A nanobody against a Mesorhizobium DUF2285 domain-containing protein

The surface that the nanobody covered on its target, a DUF2285 domain-containing protein from an unclassified Mesorhizobium, was a mostly helical patch of nonpolar side chains with polar and charged groups nearby. The structures and effects on binding described here were a model's predictions, presumably sensible estimates, and none was measured.

Target sequence: MEEEAWIDNETPELAEVTPYDVAHFQTYAVLLMSEAMGLDWRKVARAILNIDAERQPERARRAWTSHLARARWLATSGCGQLQSDRLQ

Starting nanobody: QVQLVESGGGVVQPGRSLRLSCAASGFDIFLYRMGWYRQAPGKQRELVAYIGRFSMNKRYADSVKGRFTISRDNSKNTMYLQMNSLKPEDTAVYYCARKLSYNGPVDYWGQGTQVTVSS

Predicted starting complex, target first:
Amino acid sequence: MEEEAWIDNETPELAEVTPYDVAHFQTYAVLLMSEAMGLDWRKVARAILNIDAERQPERARRAWTSHLARARWLATSGCGQLQSDRLQ
Amino acid sequence: QVQLVESGGGVVQPGRSLRLSCAASGFDIFLYRMGWYRQAPGKQRELVAYIGRFSMNKRYADSVKGRFTISRDNSKNTMYLQMNSLKPEDTAVYYCARKLSYNGPVDYWGQGTQVTVSS
């Protein structure tokens, strides 16, 4: 429902899944797919993060880099945490 | 320049099929949320089919579920609407649109293509 959640300039670097992460799971999935396709990061920042890399290149690069890193973490380490919460 | 150009409209008998095309330029259609809208005479435009980024989250208006299918061909930068089992109430100008969100506004419209379903 909330596919238009605010995009921060950087994701949290916490070892736990945060409410921000939950609100952005689809964004993370799309970022991983865009990486797998080798898409231009400037196009990805505009389309997926809604940041114009021509107007705000440092903001766009920072947002793209951090969200992609967070997406990778969620796809590997974060998954384990979500399953562990279920067992508690 | 973002452009959306619809084609494939026409006059058909009830029960027949049409496929509409939306050729996009100025952006990679696969990266964006897209929709098909229609507008019958005297009525407001209504969203009839939606497709999310990377073809995720396809959604349809109740009136067309099971009959219409939205899809894209990334290699042709083109979105499609397959319309089966057409009814007279499907008569409208059909527009493709690039959307900011499912429930959000359209930032670019096509020019529209007429579909007429009559005996």

In the starting design, CDR1 of the binder lay against target Met37, Leu39, Lys43 and Ala47. CDR2 covered the target stretch from Gln26 to Met37 and also reached Ala47, while binder Arg33 and Ser101 met target Glu3 and Glu4. Each mutant was made from and compared with the baseline, the best design up to that point.

Provided R33Y and N57T were present, the binder's hold on the target was predicted to stay about the same. In CDR1, Tyr33 traded the arginine's salt bridge and backbone hydrogen bond with target Glu3 for a hydrogen bond to Gln26. Binder position 57 lost a faint contact with target Gln26, and binder Ser101 left Glu4. Gains and losses may have cancelled, and the baseline stood.

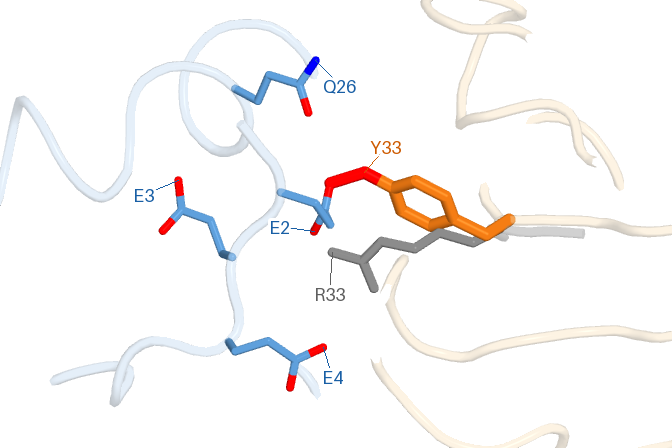
R33Y is shown with the old side chain in gray, the new one in orange, and target Glu2, Glu3, Glu4 and Gln26 in blue. Here and below, any dashes link polar atoms that lie close in one sampled model; a bond that most other predictions lack is treated as absent in the text.

Within the binder, the L31W, R53L, F54A and N57R changes together decreased its predicted affinity and were dropped. Binder Leu31 had rested on target Leu39, Lys43 and Ala47, Arg53 had hydrogen-bonded to the Ala47 backbone, and Phe54 had covered Val30, Met33, Ser34 and Met37. The mutant could not be placed reliably, and with all three disturbed at once, no single change could be blamed.

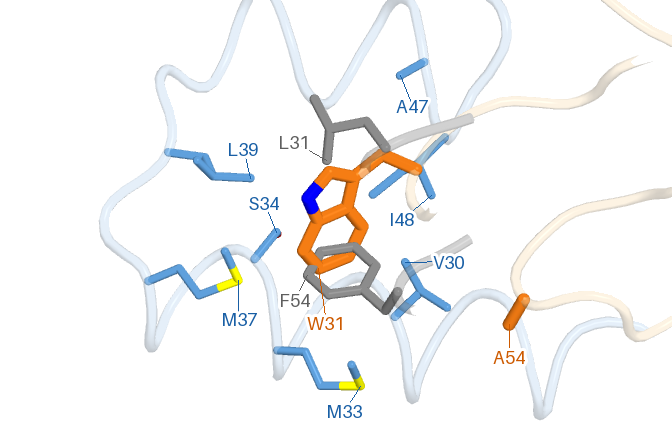
L31W and F54A are shown with target Val30, Met33, Ser34, Met37, Leu39, Ala47 and Ile48.

Modelling R33D with S101Y suggested roughly unchanged binding, so the baseline stayed. Binder Asp33 lost the arginine's bonds to target Glu3, and in CDR3 Tyr101 lay on target Ala5, whereas the serine had met Glu4. The binder shifted, bringing its Met56 onto target Val30 and its Arg98 near the like charge of target Arg46. The Glu3 salt bridge again appeared replaceable.

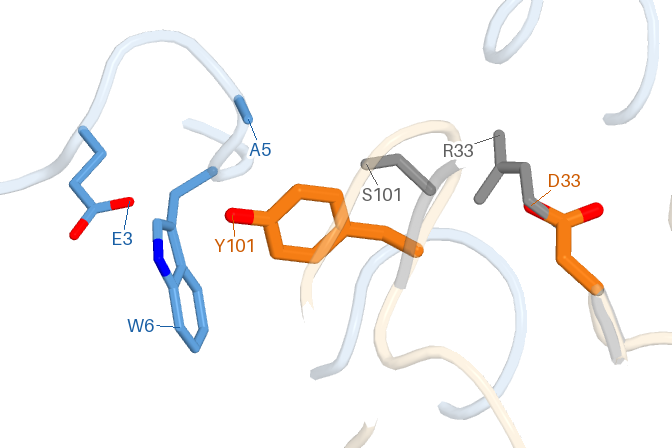
S101Y and R33D are shown near target Glu3, Ala5 and Trp6, with the old binder laid onto the new pose.

With D28E and I29A in CDR1, the binder's hold was predicted to tighten, and this mutant became the baseline. Glu28 kept the salt bridge to target Lys43 on a side chain one carbon longer. Position 29 had no lasting contact before or after, and binder Ser101 came away from target Glu4. Longer reach or a resettled loop may have helped, but the contacts did not explain the gain.

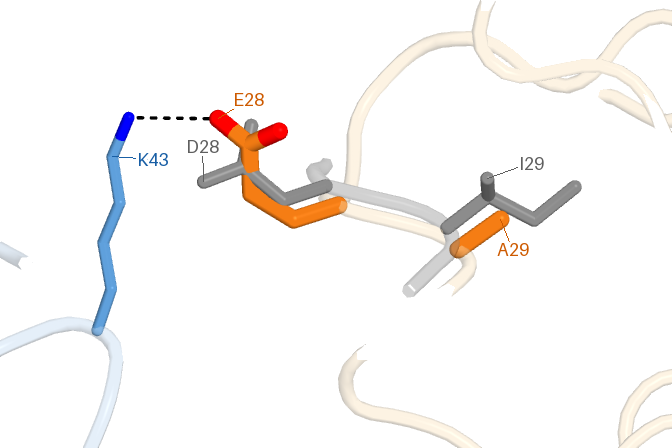
D28E and I29A are shown with target Lys43.

The E28V and M56E changes sharply decreased the computed affinity and were discarded. No dependable pose emerged. Valine could not keep the salt bridge to target Lys43, and glutamate put a charge where Met56 of CDR2 had lain against target Met33. Burying a carboxylate on a nonpolar surface is usually costly, although the two changes were not separated.

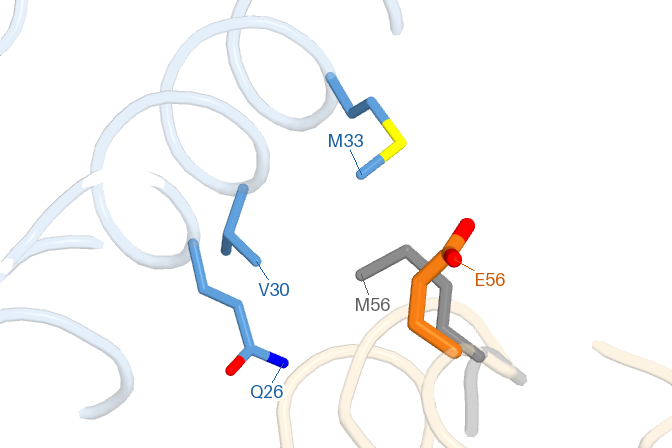
M56E is shown with target Gln26, Val30 and Met33.

The prediction for L31F alone suggested far poorer binding, and leucine was kept. In the baseline, binder Leu31 sat against target Leu39 and Ala47, whereas the mutant had no convincing placement. Since both side chains are hydrophobic, the likely problem was the fit of a larger, rigid ring.

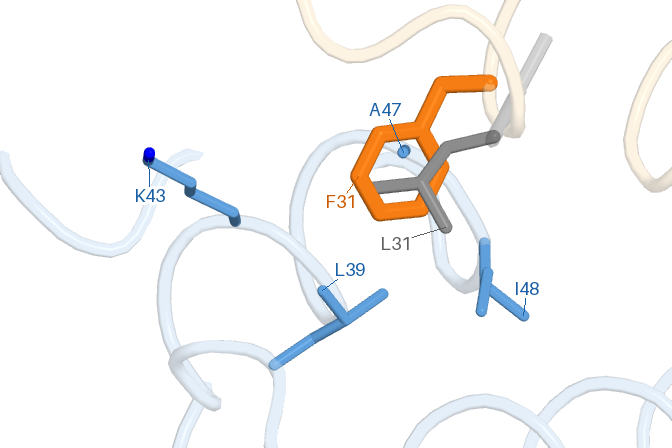
L31F is shown with target Leu39, Lys43, Ala47 and Ile48.

With E28Y, L31I, R33K and F54Y present, the binder's hold was expected to loosen greatly, and none was carried forward. Binder Arg33 had no stable contact in this baseline, but the other changes removed the salt bridge to target Lys43, reshaped the side chain on Leu39 and Ala47, and added a hydroxyl to the ring covering Val30, Met33, Ser34 and Met37. The mutant's pose was too uncertain to show which mattered.

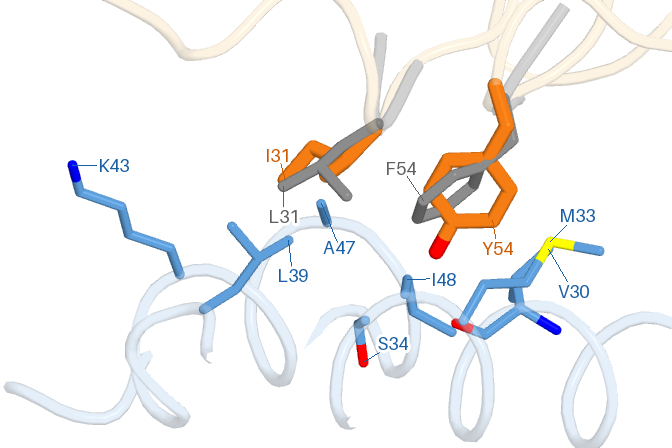
F54Y and L31I are shown with target Val30, Met33, Ser34, Leu39, Lys43, Ala47 and Ile48, the mutant laid onto the earlier design's pose.

Within CDR1, the Y32M change greatly decreased predicted affinity and was rejected. Tyr32 had leaned on target Ala47, and with methionine the binder could not be positioned with confidence. A flexible chain probably could not replace the broad ring, either against the helix or as a support for the binder's own loop.

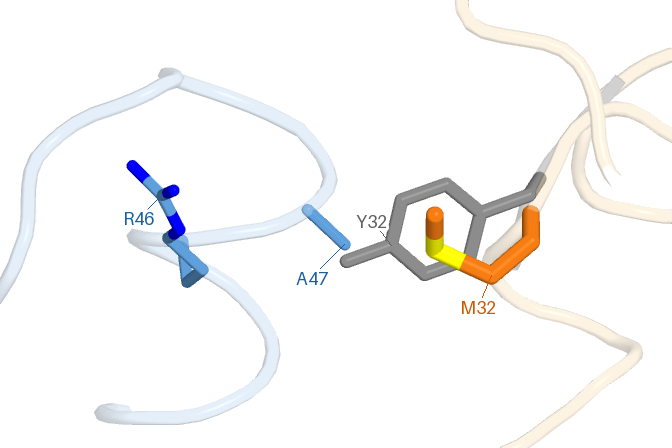
Y32M is shown with target Arg46 and Ala47.

Modelling L31W by itself pointed to much poorer binding, leaving the baseline in place. The leucine's contacts with target Leu39 and Ala47 gave way to an unresolved pose. Together with L31F, this suggested that the site had little room for an aromatic side chain.

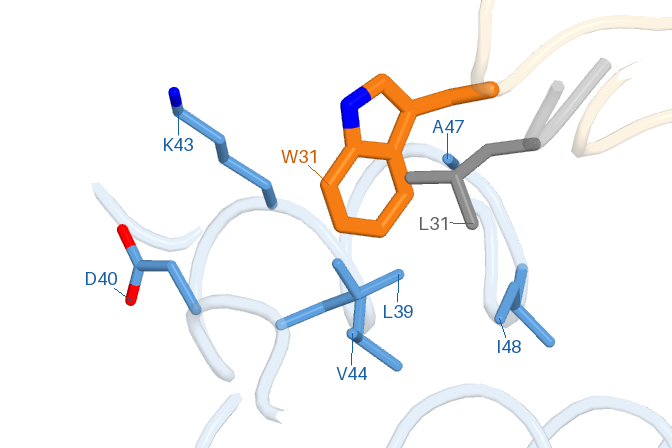
L31W is shown with target Leu39, Asp40, Lys43, Val44, Ala47 and Ile48.

Once F54R and M56I were in CDR2, the binder's predicted hold loosened severely, and the pair was dropped. Arginine brought a charge to the largely nonpolar patch of target Val30, Met33, Ser34 and Met37 that Phe54 had covered, while isoleucine altered the side chain resting on Met33. The arginine seemed the likelier cause, but there was no trustworthy structure to check this against.

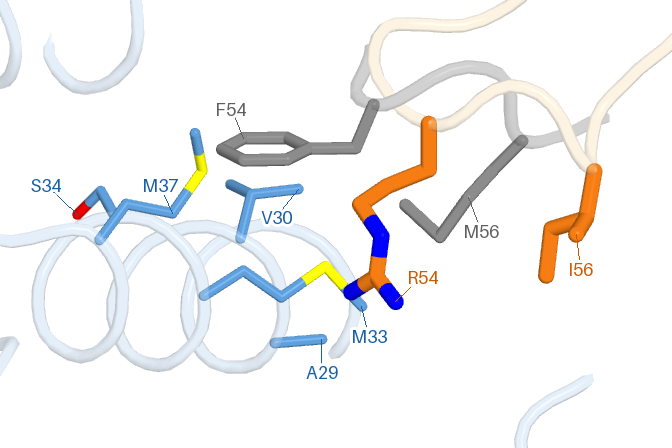
F54R and M56I are shown with target Ala29, Val30, Met33, Ser34 and Met37, the mutant laid onto the earlier design's pose.

Within the binder, the F30V change greatly increased its predicted affinity and gave a new baseline. Phe30 of CDR1 had pressed on target Met37 and Leu39, which the valine only grazed. The binder shifted, and its Leu31 gained target Val44, now nestling among Leu39, Lys43, Val44, Ala47 and Ile48. The bulky ring may have been propping the loop away from a better fit.

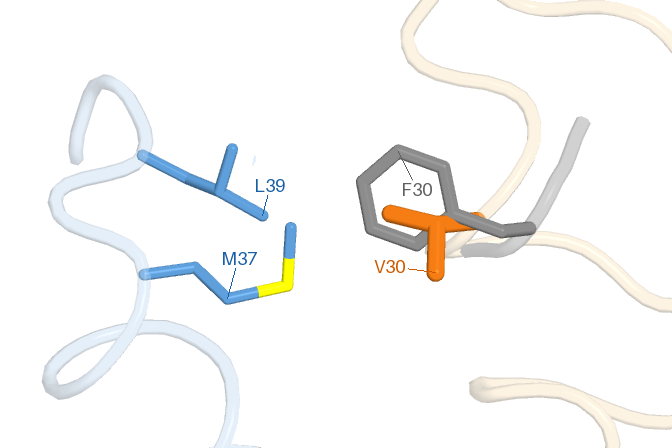
F30V is shown with target Met37 and Leu39.

The computed result for E28D with L31I suggested poorer binding, and neither was kept. Binder Asp28 retained the salt bridge to target Lys43 but lost the glutamate's packing against it. Binder Ile31 still met target Leu39, Ala47 and Ile48, but no longer Lys43 or Val44. The pose moved, and a new hydrogen bond from binder Asn57 to target Gln26 apparently did not repay the lost packing.

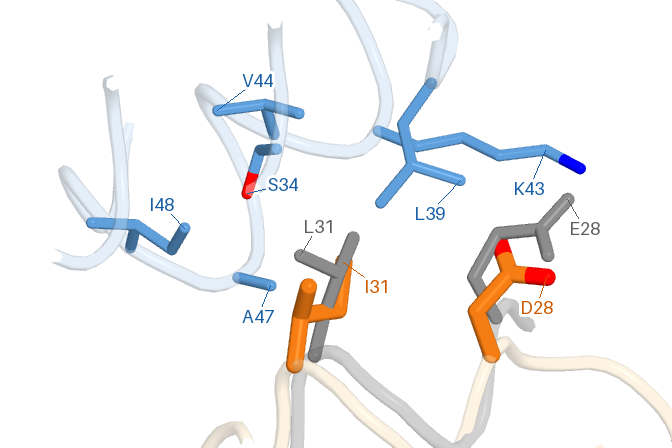
L31I and E28D are shown with target Ser34, Leu39, Lys43, Val44, Ala47 and Ile48.

With Y32F and F54L present, the binder's hold was predicted to become far looser, so the baseline remained. Binder position 32, on target Ala47, lost its hydroxyl, and position 54 lost the ring that had spanned target Val30, Met33, Ser34 and Met37. The mutant found no reliable pose, and either loss could have been responsible.

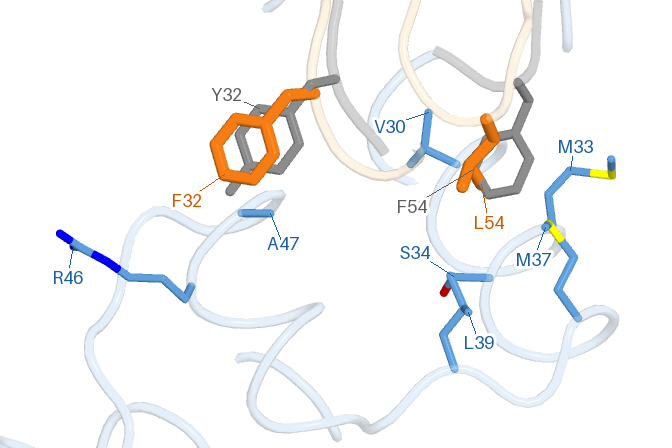
F54L and Y32F are shown with target Val30, Met33, Ser34, Met37, Leu39, Arg46 and Ala47.

Within CDR3, the L100I and S101K changes decreased the modelled affinity and were set aside. Neither old residue had a persistent contact in the baseline. Afterwards Ile100 brushed target Arg46 and Asn50, and Lys101 brushed Glu3. As the binder moved, its Arg53 exchanged the hydrogen bond to the target Ala47 backbone for one to Gln26, plausibly a poor trade.

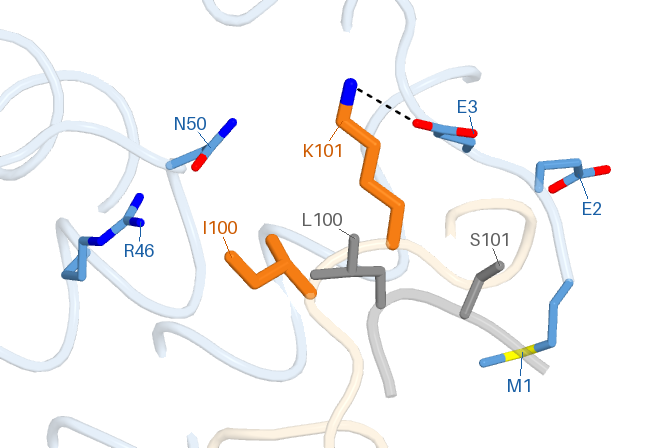
L100I and S101K are shown with target Met1, Glu2, Glu3, Arg46 and Asn50.

Modelling E28T, M56L, N57S and K99P together suggested better binding, and all four entered the baseline. Binder Thr28 gave up target Lys43, salt bridge included, and settled against Leu39, while Leu56 kept the methionine's contact with target Met33. Binder Ser57 lost a marginal contact with target Gln26, and position 99 had no regular contact in either form. Proline may have stiffened CDR3, but no one change could be credited.

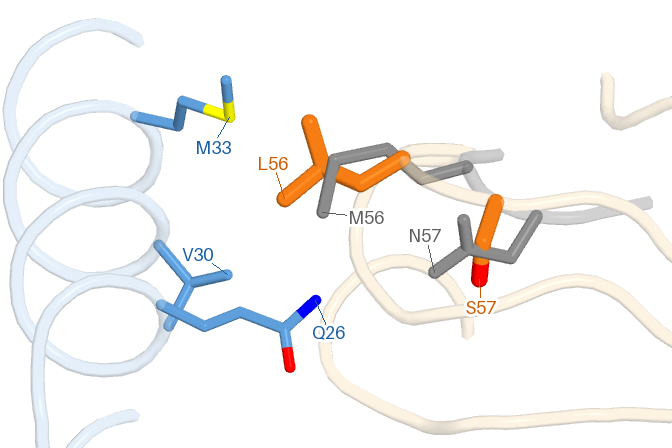
M56L and N57S are shown with target Gln26, Val30 and Met33.

Provided R53F and L56F were present, the binder's hold was expected to loosen a great deal, and they were not adopted. Binder Phe53 lay on target Val30 and Ile48 as the arginine had, but lost its salt bridge to Glu4 and its hydrogen bond to the Ala47 backbone. Binder Phe56 spread beyond target Met33 to Ala29 and Val30. The missing polar bonds were a likely cost, though crowding at position 56 was also possible.

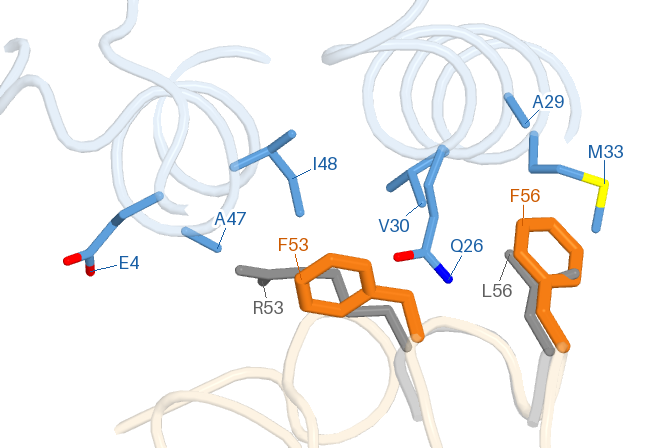
R53F and L56F are shown with target Glu4, Gln26, Ala29, Val30, Met33, Ala47 and Ile48.

The best design overall carried D28T, I29A, F30V, M56L, N57S and K99P relative to the start. It was predicted to bind far better than the starting nanobody, with a confidently modelled interface.

Final nanobody: QVQLVESGGGVVQPGRSLRLSCAASGFTAVLYRMGWYRQAPGKQRELVAYIGRFSLSKRYADSVKGRFTISRDNSKNTMYLQMNSLKPEDTAVYYCARPLSYNGPVDYWGQGTQVTVSS

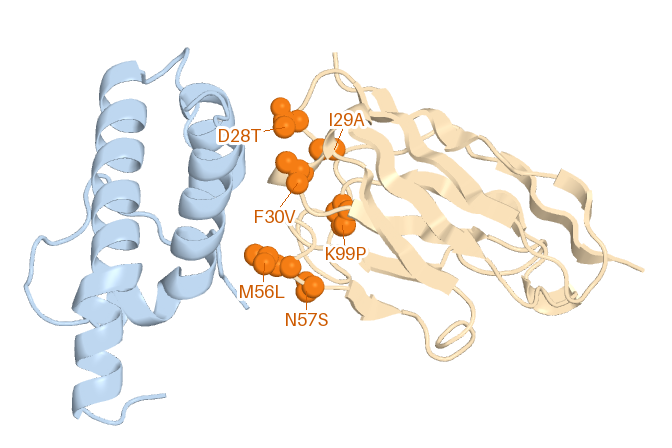
The whole final complex is shown with the target in pale blue, the binder in pale orange, and side chains that differ from the start as orange spheres.

Overall, the predictions favored a binder that gripped the target's helices through CDR1 and CDR2. They favored leucine at binder position 31, fitted among target Leu39, Lys43, Val44, Ala47 and Ile48, with tyrosine at 32 on Ala47 and the smaller valine over phenylalanine at 30. In CDR2 they favored phenylalanine at 54 across target Val30, Met33, Ser34 and Met37, leucine or methionine at 56 on Met33, and arginine at 53, which combined packing with bonds to target Glu4 and the Ala47 backbone. These CDR2 preferences rested on mutants with several changes each.

Binder positions 28 and 33 looked more tolerant, since each could lose its salt bridge in a mutant predicted to bind as well or better. The clearest things to avoid were aromatic rings at 31 and methionine at 32. On less direct evidence, the predictions also disfavored isoleucine at 31, charges at 54 or 56, a smaller side chain at 54, and changes that broke the polar bonds of Arg53.